# Design review: a nanobody against Pseudomonas Cas2

The starting design is a 113-residue nanobody that sits against a helical, largely acidic surface of the CRISPR-associated protein Cas2 from Pseudomonas.

Target sequence: MIRVLLSLDLEKSEDQRDDFYAILESKGWKKTKDVDTVWTIKFTKLDPDNEDHYKRIRNRLASVFIEAATELKLKRVRYVAQLGNAEVIARVIKKADDKYKCFGGVLYPEK

Starting design: DVQLQASGGGSVQAGGSLRLSCVASQNISLFVLLGWYRQVPGSQRERVALIYSGKNIYAGSVEGRFTISRDNAKNSIYLQMNNLKPEDSAVYYCRAKTKKKYWGQGTQVTVSS

The two are predicted to dock like this:
Amino acid sequence: MIRVLLSLDLEKSEDQRDDFYAILESKGWKKTKDVDTVWTIKFTKLDPDNEDHYKRIRNRLASVFIEAATELKLKRVRYVAQLGNAEVIARVIKKADDKYKCFGGVLYPEK
Amino acid sequence: DVQLQASGGGSVQAGGSLRLSCVASQNISLFVLLGWYRQVPGSQRERVALIYSGKNIYAGSVEGRFTISRDNAKNSIYLQMNNLKPEDSAVYYCRAKTKKKYWGQGTQVTVSS
């Protein structure tokens, strides 16, 4: 089992936010009650000792958020995720060359 | 350029059932999101049930009591509401989304104790 904790930041309107949340819920994600940007999901059949399974999760996150941004025409989706015991990742979904793509993000501020 | 007509509202005793219908002026297979929202005066409109990618998503307050469905041949979506409670009283709106959002006219549901 690999557990995922993810925090999202959406740069778009309130009504697009509700539709985005509904799409994530349809994919099995659960939003936490008191922390507005935080989501969890479990991958019960994936092995935490198999590095290819972590790659599957990273690709799944990107594909889900690209789909949602495409369907809803979001300006930008930023996320930070912890996958099991792996290092925290940061990503940005935005349009480039007329298509939504996933880019590396910056985790900590520069000094 | 898309019209949605909601119907099937009415008054019912607590524990009763109603079936809401919403007919679209265009082929509903073209829509990304199809669903039902409700609004009580003085409150914000809340999501009740939604269809996305063949999956049905429900608000926690209605799960197990309400069922959303669609009929592509009739360009219609439905909300079967069972075991109705007074707190389900509201104006119910159907909604569809492609690139644009489309709202139906509301239909009133009133549940008396």

Numbering runs sequentially along each chain and follows no antibody scheme. Every structure here is computed, and every effect comes from comparing predicted interfaces rather than from measurement.

In the binder's CDR1, Val32 rests against target Glu71 and Leu33 against target Asp19. Framework Tyr37 hydrogen-bonds to target Asp18, while framework Arg47 forms salt bridges with target Asp18 and Glu25. CDR2 meets target Ile23, Ser26 and Glu67. In CDR3, Arg95 and Lys101 pair with target Asp19 and Asp15, respectively.

## Y52F and I57T

Binder Tyr52 lies against target Ile23 and hydrogen-bonds to target Glu67, while binder Ile57 touches target Ser26. With this pair of substitutions, predicted binding goes down, and the starting design remains the incumbent. The mutant has no reliable pose, so the loss cannot be traced to either position.

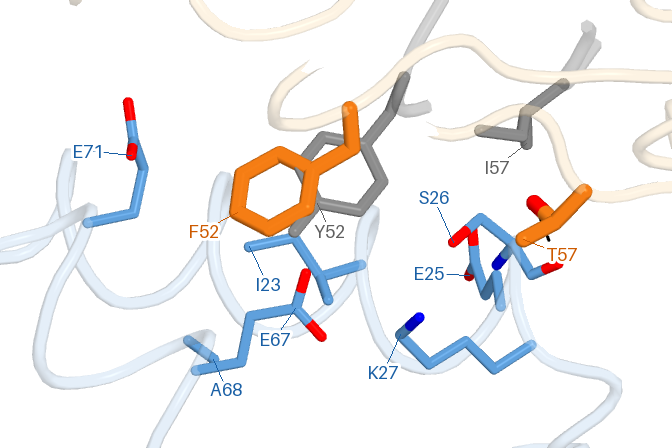
Y52F and I57T near target Ile23, Ser26 and Glu67, with old side chains gray, new ones orange and target residues blue. These views use one predicted model apiece and draw its polar contacts as dashes; only those that persist from model to model count as bonds in the text.

## Y52D and I57V

The same binder residues, facing target Ile23, Glu67 and Ser26, now become aspartate and valine. In sum, the prediction is a neutral change, and the incumbent stays. The pose is again uncertain, leaving it unclear how an acid is tolerated at position 52.

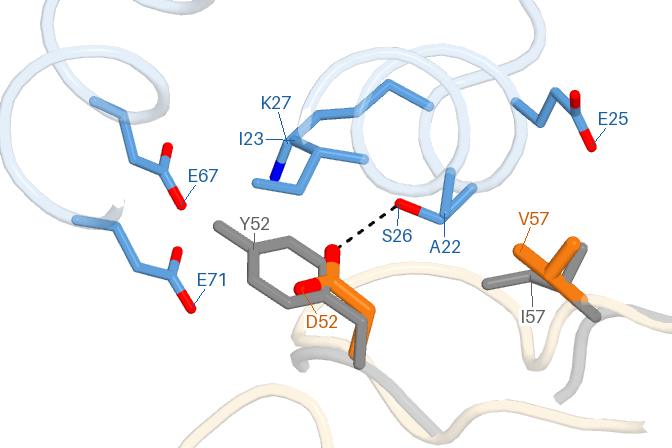
Y52D and I57V beside target Ile23, Glu25, Ser26 and Glu67.

## K97R

Binder Lys97, in CDR3, leans on target Asp19 and Leu72. Next to the incumbent, the K97R mutant is predicted to bind far better, and it takes over. Arginine keeps those contacts, adds salt bridges to target Asp15 and Asp19, and hydrogen-bonds to the Asp15 backbone. Its broad guanidinium group probably spans these neighbouring acids in a way that lysine's amine cannot.

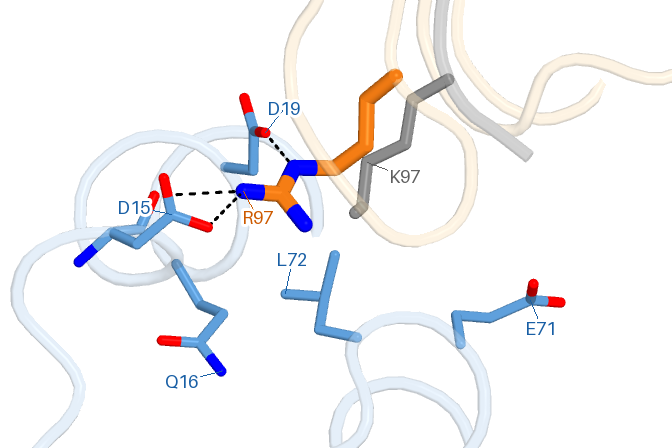
K97R among target Asp15, Gln16, Asp19 and Leu72.

## K55R

Binder Lys55, in CDR2, hydrogen-bonds to the backbone of target Ser26. For the K55R mutant, computed affinity stays about level, so lysine remains. Arginine makes the same bond and also rests against the serine. With no acid engaged, the larger charged group seems to have little to add.

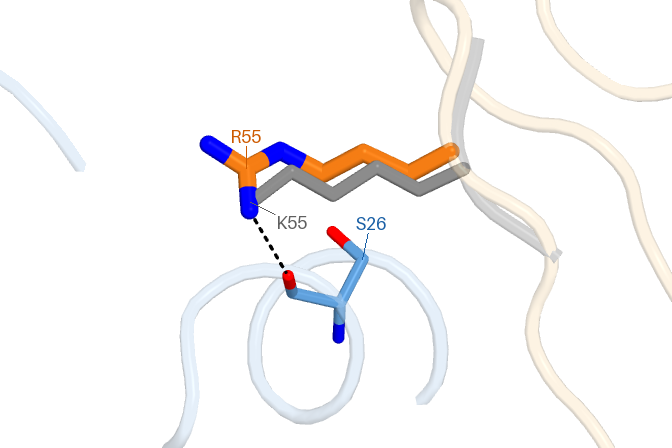
K55R next to target Ser26.

## L50N and T98N

Binder Leu50 in CDR2 only grazes target Asp19 and Ala22, and Thr98 in CDR3 brushes target Glu71. Judged against the incumbent, this mutant's modelled hold is looser, and it is dropped.

Asn50 settles on target Ala22, while Asn98 stays marginal. Despite some new contacts elsewhere, binder Tyr37 and Arg47 lose their bonds to target Asp18. That disturbance may explain the loss, though neither substitution can be singled out.

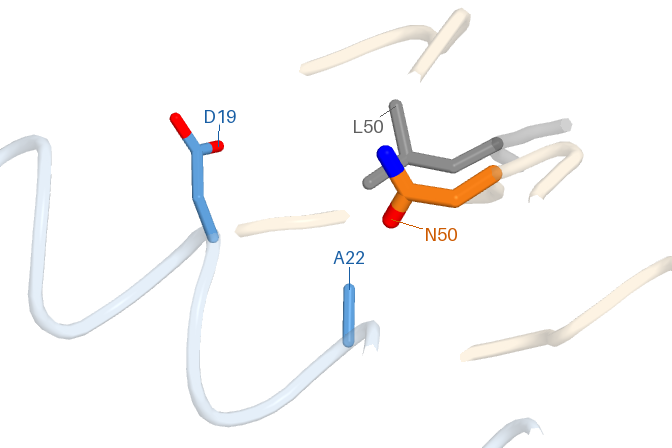
L50N beside target Asp19 and Ala22.

## Y52V

Binder Tyr52, which contacts target Ile23 and Glu67, changes alone here. Evaluated by prediction, Y52V hurts binding and is not kept. Valine touches target Ala22, Ile23 and Ser26 but cannot hydrogen-bond to Glu67, and binder Arg97 loses its salt bridge to target Asp15. Tyrosine's reach and polar tip appear useful in this pose.

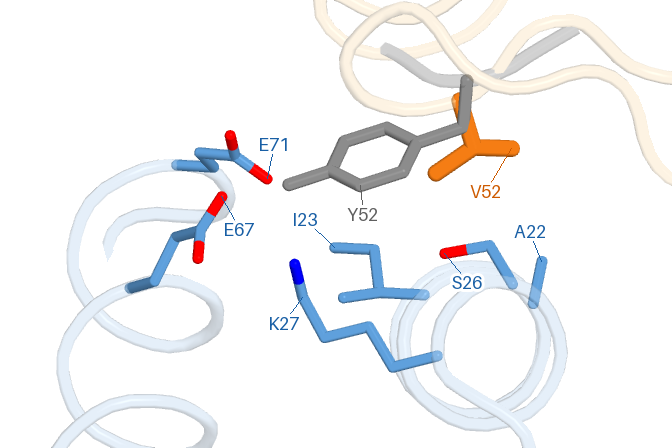
Y52V with target Ala22, Ile23, Ser26 and Glu67.

## V32E and K55Q

Binder Val32 touches target Glu71, and binder Lys55 bonds to the backbone of target Ser26. With V32E and K55Q, predicted binding goes down sharply, and both are discarded. No dependable pose emerges. Repulsion between the new Glu32 and target Glu71 is plausible, but the lost positive charge at position 55 could also matter.

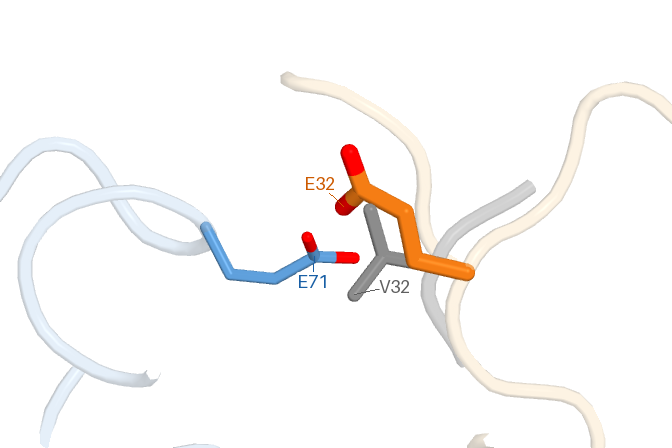
V32E next to target Glu71.

## L33N and K101E

Binder Leu33 lies against target Asp19, and binder Lys101 against target Asp15. The computed result is a large setback, so the incumbent stands. The mutant cannot be placed with confidence. It gives up a hydrophobic side chain and reverses a charge near an acid, and either could contribute.

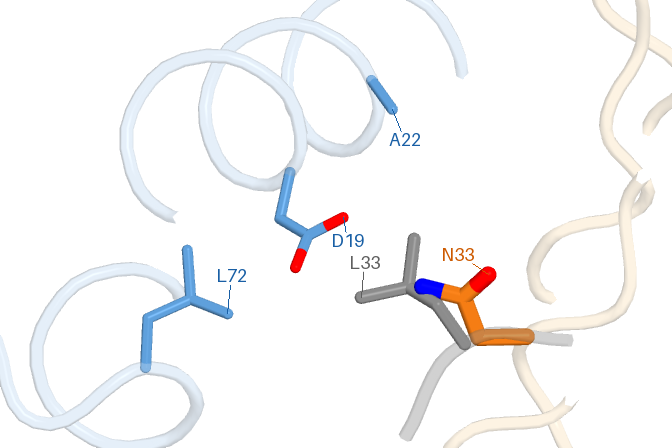
L33N near target Asp19, Ala22 and Leu72.

## V32I and K55V

Binder Val32, against target Glu71, grows by one carbon, while binder Lys55, bonded to the target Ser26 backbone, becomes valine. This mutant is predicted to bind better than the incumbent and replaces it.

Ile32 still rests on target Glu71, and Val55 lies against target Ser26 without the hydrogen bond. Branched nonpolar side chains may fit these spots more snugly, but their separate contributions are unknown.

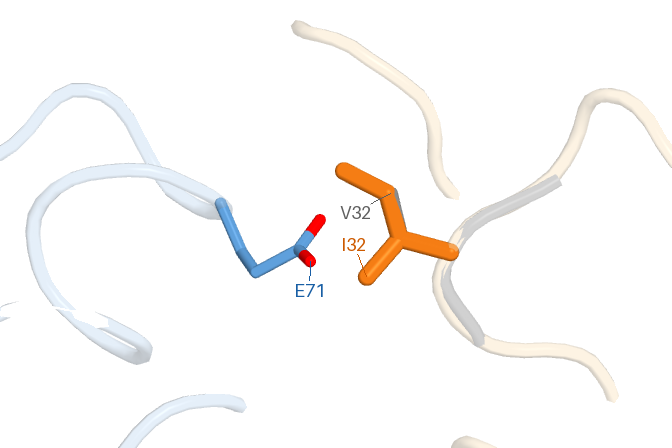
V32I beside target Glu71.

## I57V and K101E

Binder Ile57 now touches target Ala22 and Ser26, and binder Lys101 rests on target Asp15 and bonds to its backbone. Expected affinity falls relative to the incumbent, and the pair is set aside.

Val57 contacts target Glu25 and Ser26, but Glu101 finds no lasting partner, and binder Arg97 loses its bonds to target Asp15. Weaker attachment around that aspartate is a likely cause.

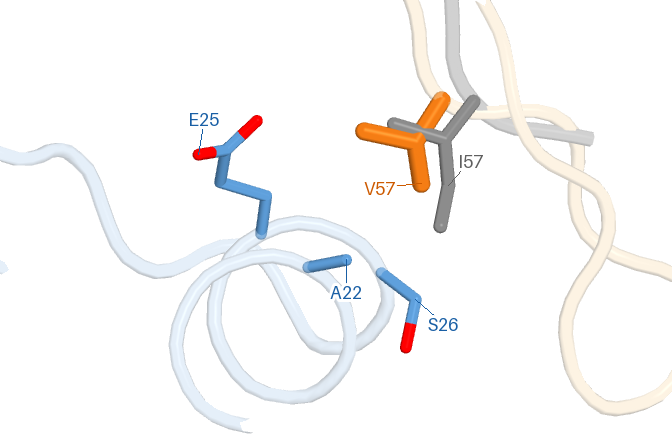
I57V with target Ala22, Glu25 and Ser26.

## S53K and I57V

Binder Ser53, in CDR2, has no consistent target contact, while binder Ile57 sits on target Ala22 and Ser26. Judged against the incumbent, the mutant's predicted hold is firmer, and both substitutions are carried forward.

Lys53 forms salt bridges with target Glu67 and Glu71, and binder Tyr52 moves its hydrogen bond from the former to the latter. Val57 again meets target Glu25 and Ser26. The new charge pairing is a plausible source of the gain, although S53K is not tested alone.

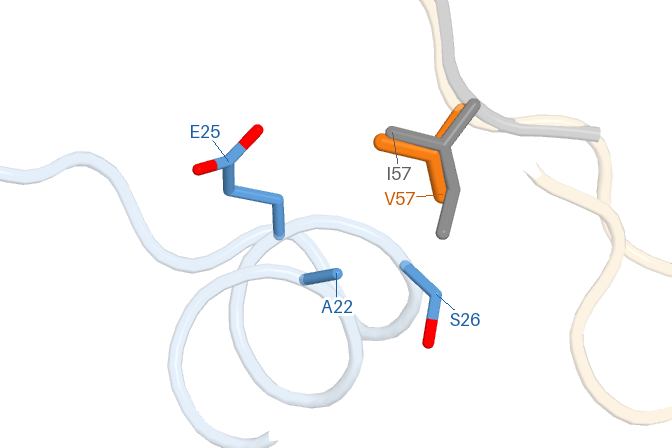
I57V beside target Ala22, Glu25 and Ser26.

## Y52N and V55N

Binder Tyr52 lies across target Ile23 and Glu71, hydrogen-bonding to the latter, and binder Val55 touches target Ser26. In the modelled comparison, the two asparagines hurt binding badly and are rejected.

Asn55 still meets the serine, but Asn52 scarcely reaches the target, and binder Lys53 loses its bridge to target Glu67. The short amide probably leaves bare the surface that the ring covers.

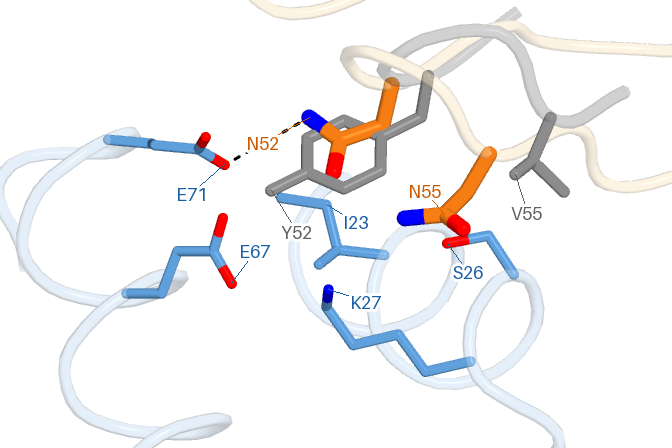
Y52N and V55N near target Ile23, Ser26, Glu67 and Glu71.

## R97G and T98F

Binder Arg97 bridges target Asp15 and Asp19 and touches target Gln16 and Leu72, whereas binder Thr98 only skims target Glu71. Predicted binding goes down steeply, and the incumbent is unchanged.

Gly97 makes no stable contact. Phe98 spreads over target Asp19, Ile23, Glu71 and Leu72, while binder Ile32, Leu33 and Tyr37 lose contacts. The ring apparently cannot make up for the missing salt bridges and may itself displace its neighbours.

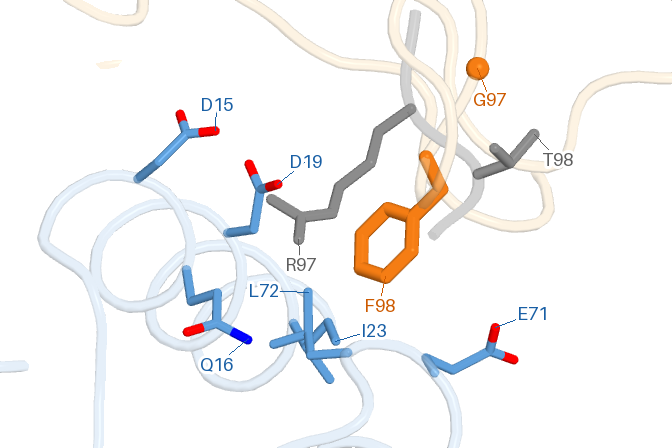
R97G and T98F among target Asp15, Asp19, Ile23, Glu71 and Leu72.

## Y52F and K53R

Binder Tyr52 covers target Ile23 and bonds to target Glu71, and binder Lys53 pairs with target Glu67 and Glu71. These substitutions amount to a predicted setback, and neither is retained.

Arg53 preserves the salt bridges, and Phe52 touches target Ile23 and Ser26 but no longer Glu71. The missing hydroxyl is a reasonable suspect, though binder Lys99 and Lys101 also lose contacts and the arginine may play a part.

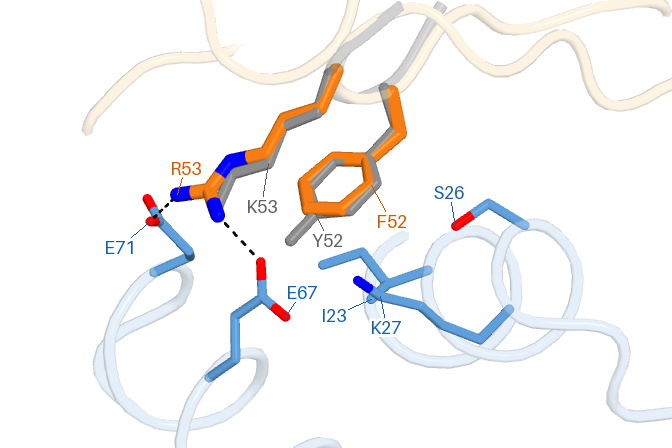
Y52F and K53R with target Ile23, Ser26, Glu67 and Glu71.

## L50P and R97S

Binder Leu50 is in glancing contact with target Asp19 and Ala22, while binder Arg97 pairs with target Asp15 and Asp19. Next to the incumbent, this mutant is expected to bind far worse, and it is dropped.

Pro50 rests on target Ala22, and Ser97 offers only a hydrogen bond to target Asp19. Losing arginine's charge and reach probably matters, and proline may also strain the binder's backbone.

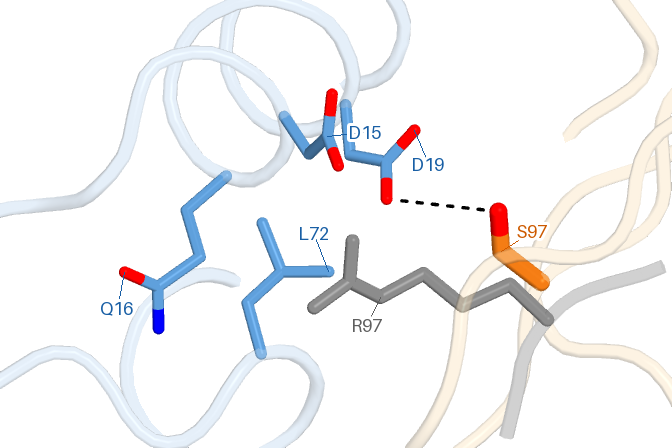
R97S near target Asp15, Gln16, Asp19 and Leu72.

## V57K and R95A

Binder Val57 sits against target Glu25 and Ser26, and binder Arg95 forms a salt bridge with target Asp19. For this mutant, computed affinity falls far below that of the incumbent, which stays.

Lys57 touches the same residues as valine without forming a salt bridge, and Ala95 loses touch with the target. Binder Val55 and Lys101 also give up contacts. The lost Asp19 pairing and the longer side chain at position 57 could both be costly.

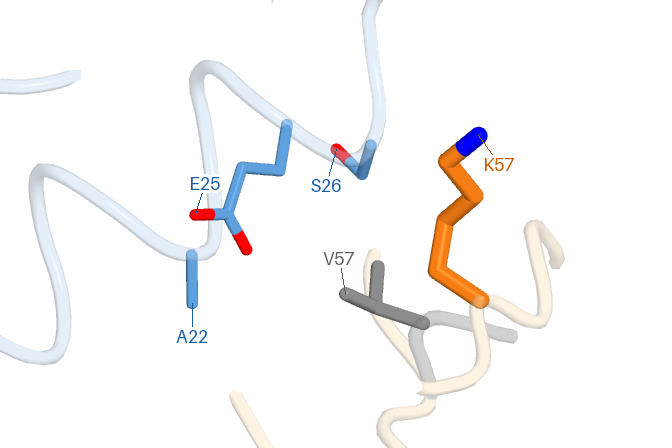
V57K beside target Ala22, Glu25 and Ser26.

## K99D and K101E

In CDR3, binder Lys99 lies against the like-charged target Lys73, and binder Lys101 makes a salt bridge and a backbone hydrogen bond with target Asp15. The mutant's modelled hold is neither clearly firmer nor looser, so both lysines stay.

Asp99 still touches target Lys73, while Glu101 puts a negative charge near target Asp15. Relief of one repulsion may offset the creation of another, or both positions may matter little in this design.

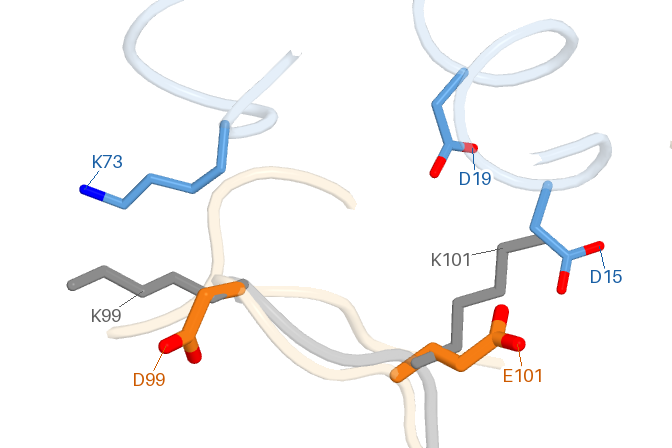
K99D and K101E with target Asp15, Asp19 and Lys73.

## V57F

Binder Val57, on target Glu25 and Ser26, becomes an aromatic residue. By prediction, V57F hurts binding severely, and valine is kept. Phe57 touches only the serine, and binder Val55, Lys99 and Lys101 lose contacts even as others form. The ring is probably too bulky for this spot and shifts how the binder sits.

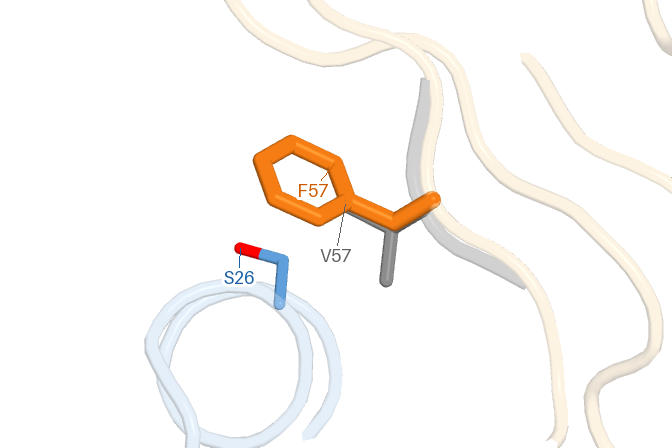
V57F next to target Ser26, with the old binder laid onto the new pose.

## N56P and T98L

Binder Asn56, in CDR2, has no persistent target contact, and binder Thr98 just brushes target Glu71. With N56P and T98L, predicted binding goes up, and the mutant becomes the incumbent.

Neither new residue steadily touches the target. Binder Tyr52 returns its hydrogen bond to target Glu67, while binder Lys99 leaves target Lys73 and binder Lys101 loses its salt bridge. These contacts do not explain the gain, though a change in loop shape or stiffness might.

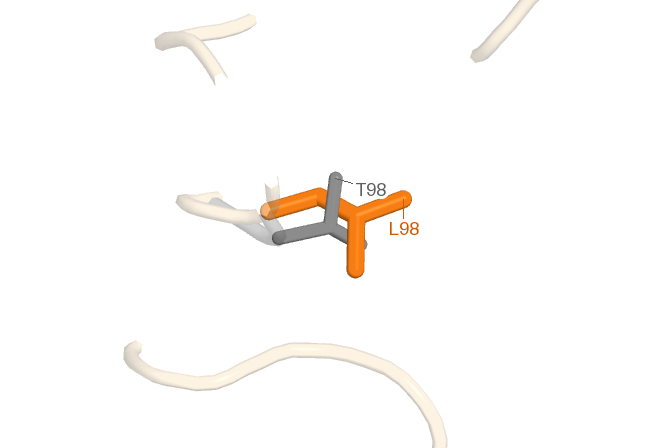
T98L, with no target residue close enough to be drawn.

## The resulting design

The best design overall carries V32I, S53K, K55V, N56P, I57V, K97R and T98L. It is predicted to bind far better than the starting design, and its interface is modelled with confidence.

Final design: DVQLQASGGGSVQAGGSLRLSCVASQNISLFILLGWYRQVPGSQRERVALIYKGVPVYAGSVEGRFTISRDNAKNSIYLQMNNLKPEDSAVYYCRARLKKKYWGQGTQVTVSS

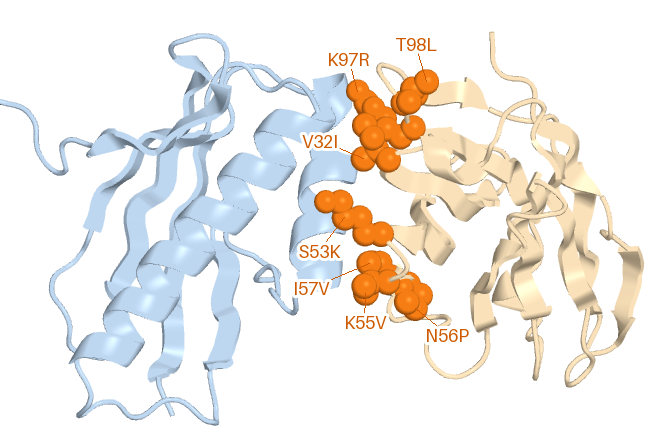
The final complex, with the target pale blue, the binder pale orange and side chains that differ from the start as orange spheres.

## What Cas2 wants from a binder

The predictions favor positive side chains placed where they can pair with the target's acids. Binder Arg97, spanning target Asp15 and Asp19, has the clearest support, because its large gain is isolated. Alongside it, binder Arg95 pairs with target Asp19, binder Arg47 with target Asp18 and Glu25, and binder Lys53 with target Glu67 and Glu71. Binder Tyr37 adds a hydrogen bond to target Asp18.

Around these charges, the favored binder has tyrosine at 52, covering target Ile23 and bonding to a glutamate, aliphatic residues at 32 and 33, and compact valines at 55 and 57 against target Ser26. Binder Pro56 and Leu98 are supported only as a pair.

The predictions argue against phenylalanine at binder position 57 and valine at 52. Paired substitutions also caution against shortening Arg95 or Arg97, placing an acid at 32, or using asparagine at 33, 52 or 55. Replacing Tyr52 never accompanies a predicted gain, nor does glutamate at 101, although each appears in one neutral mutant.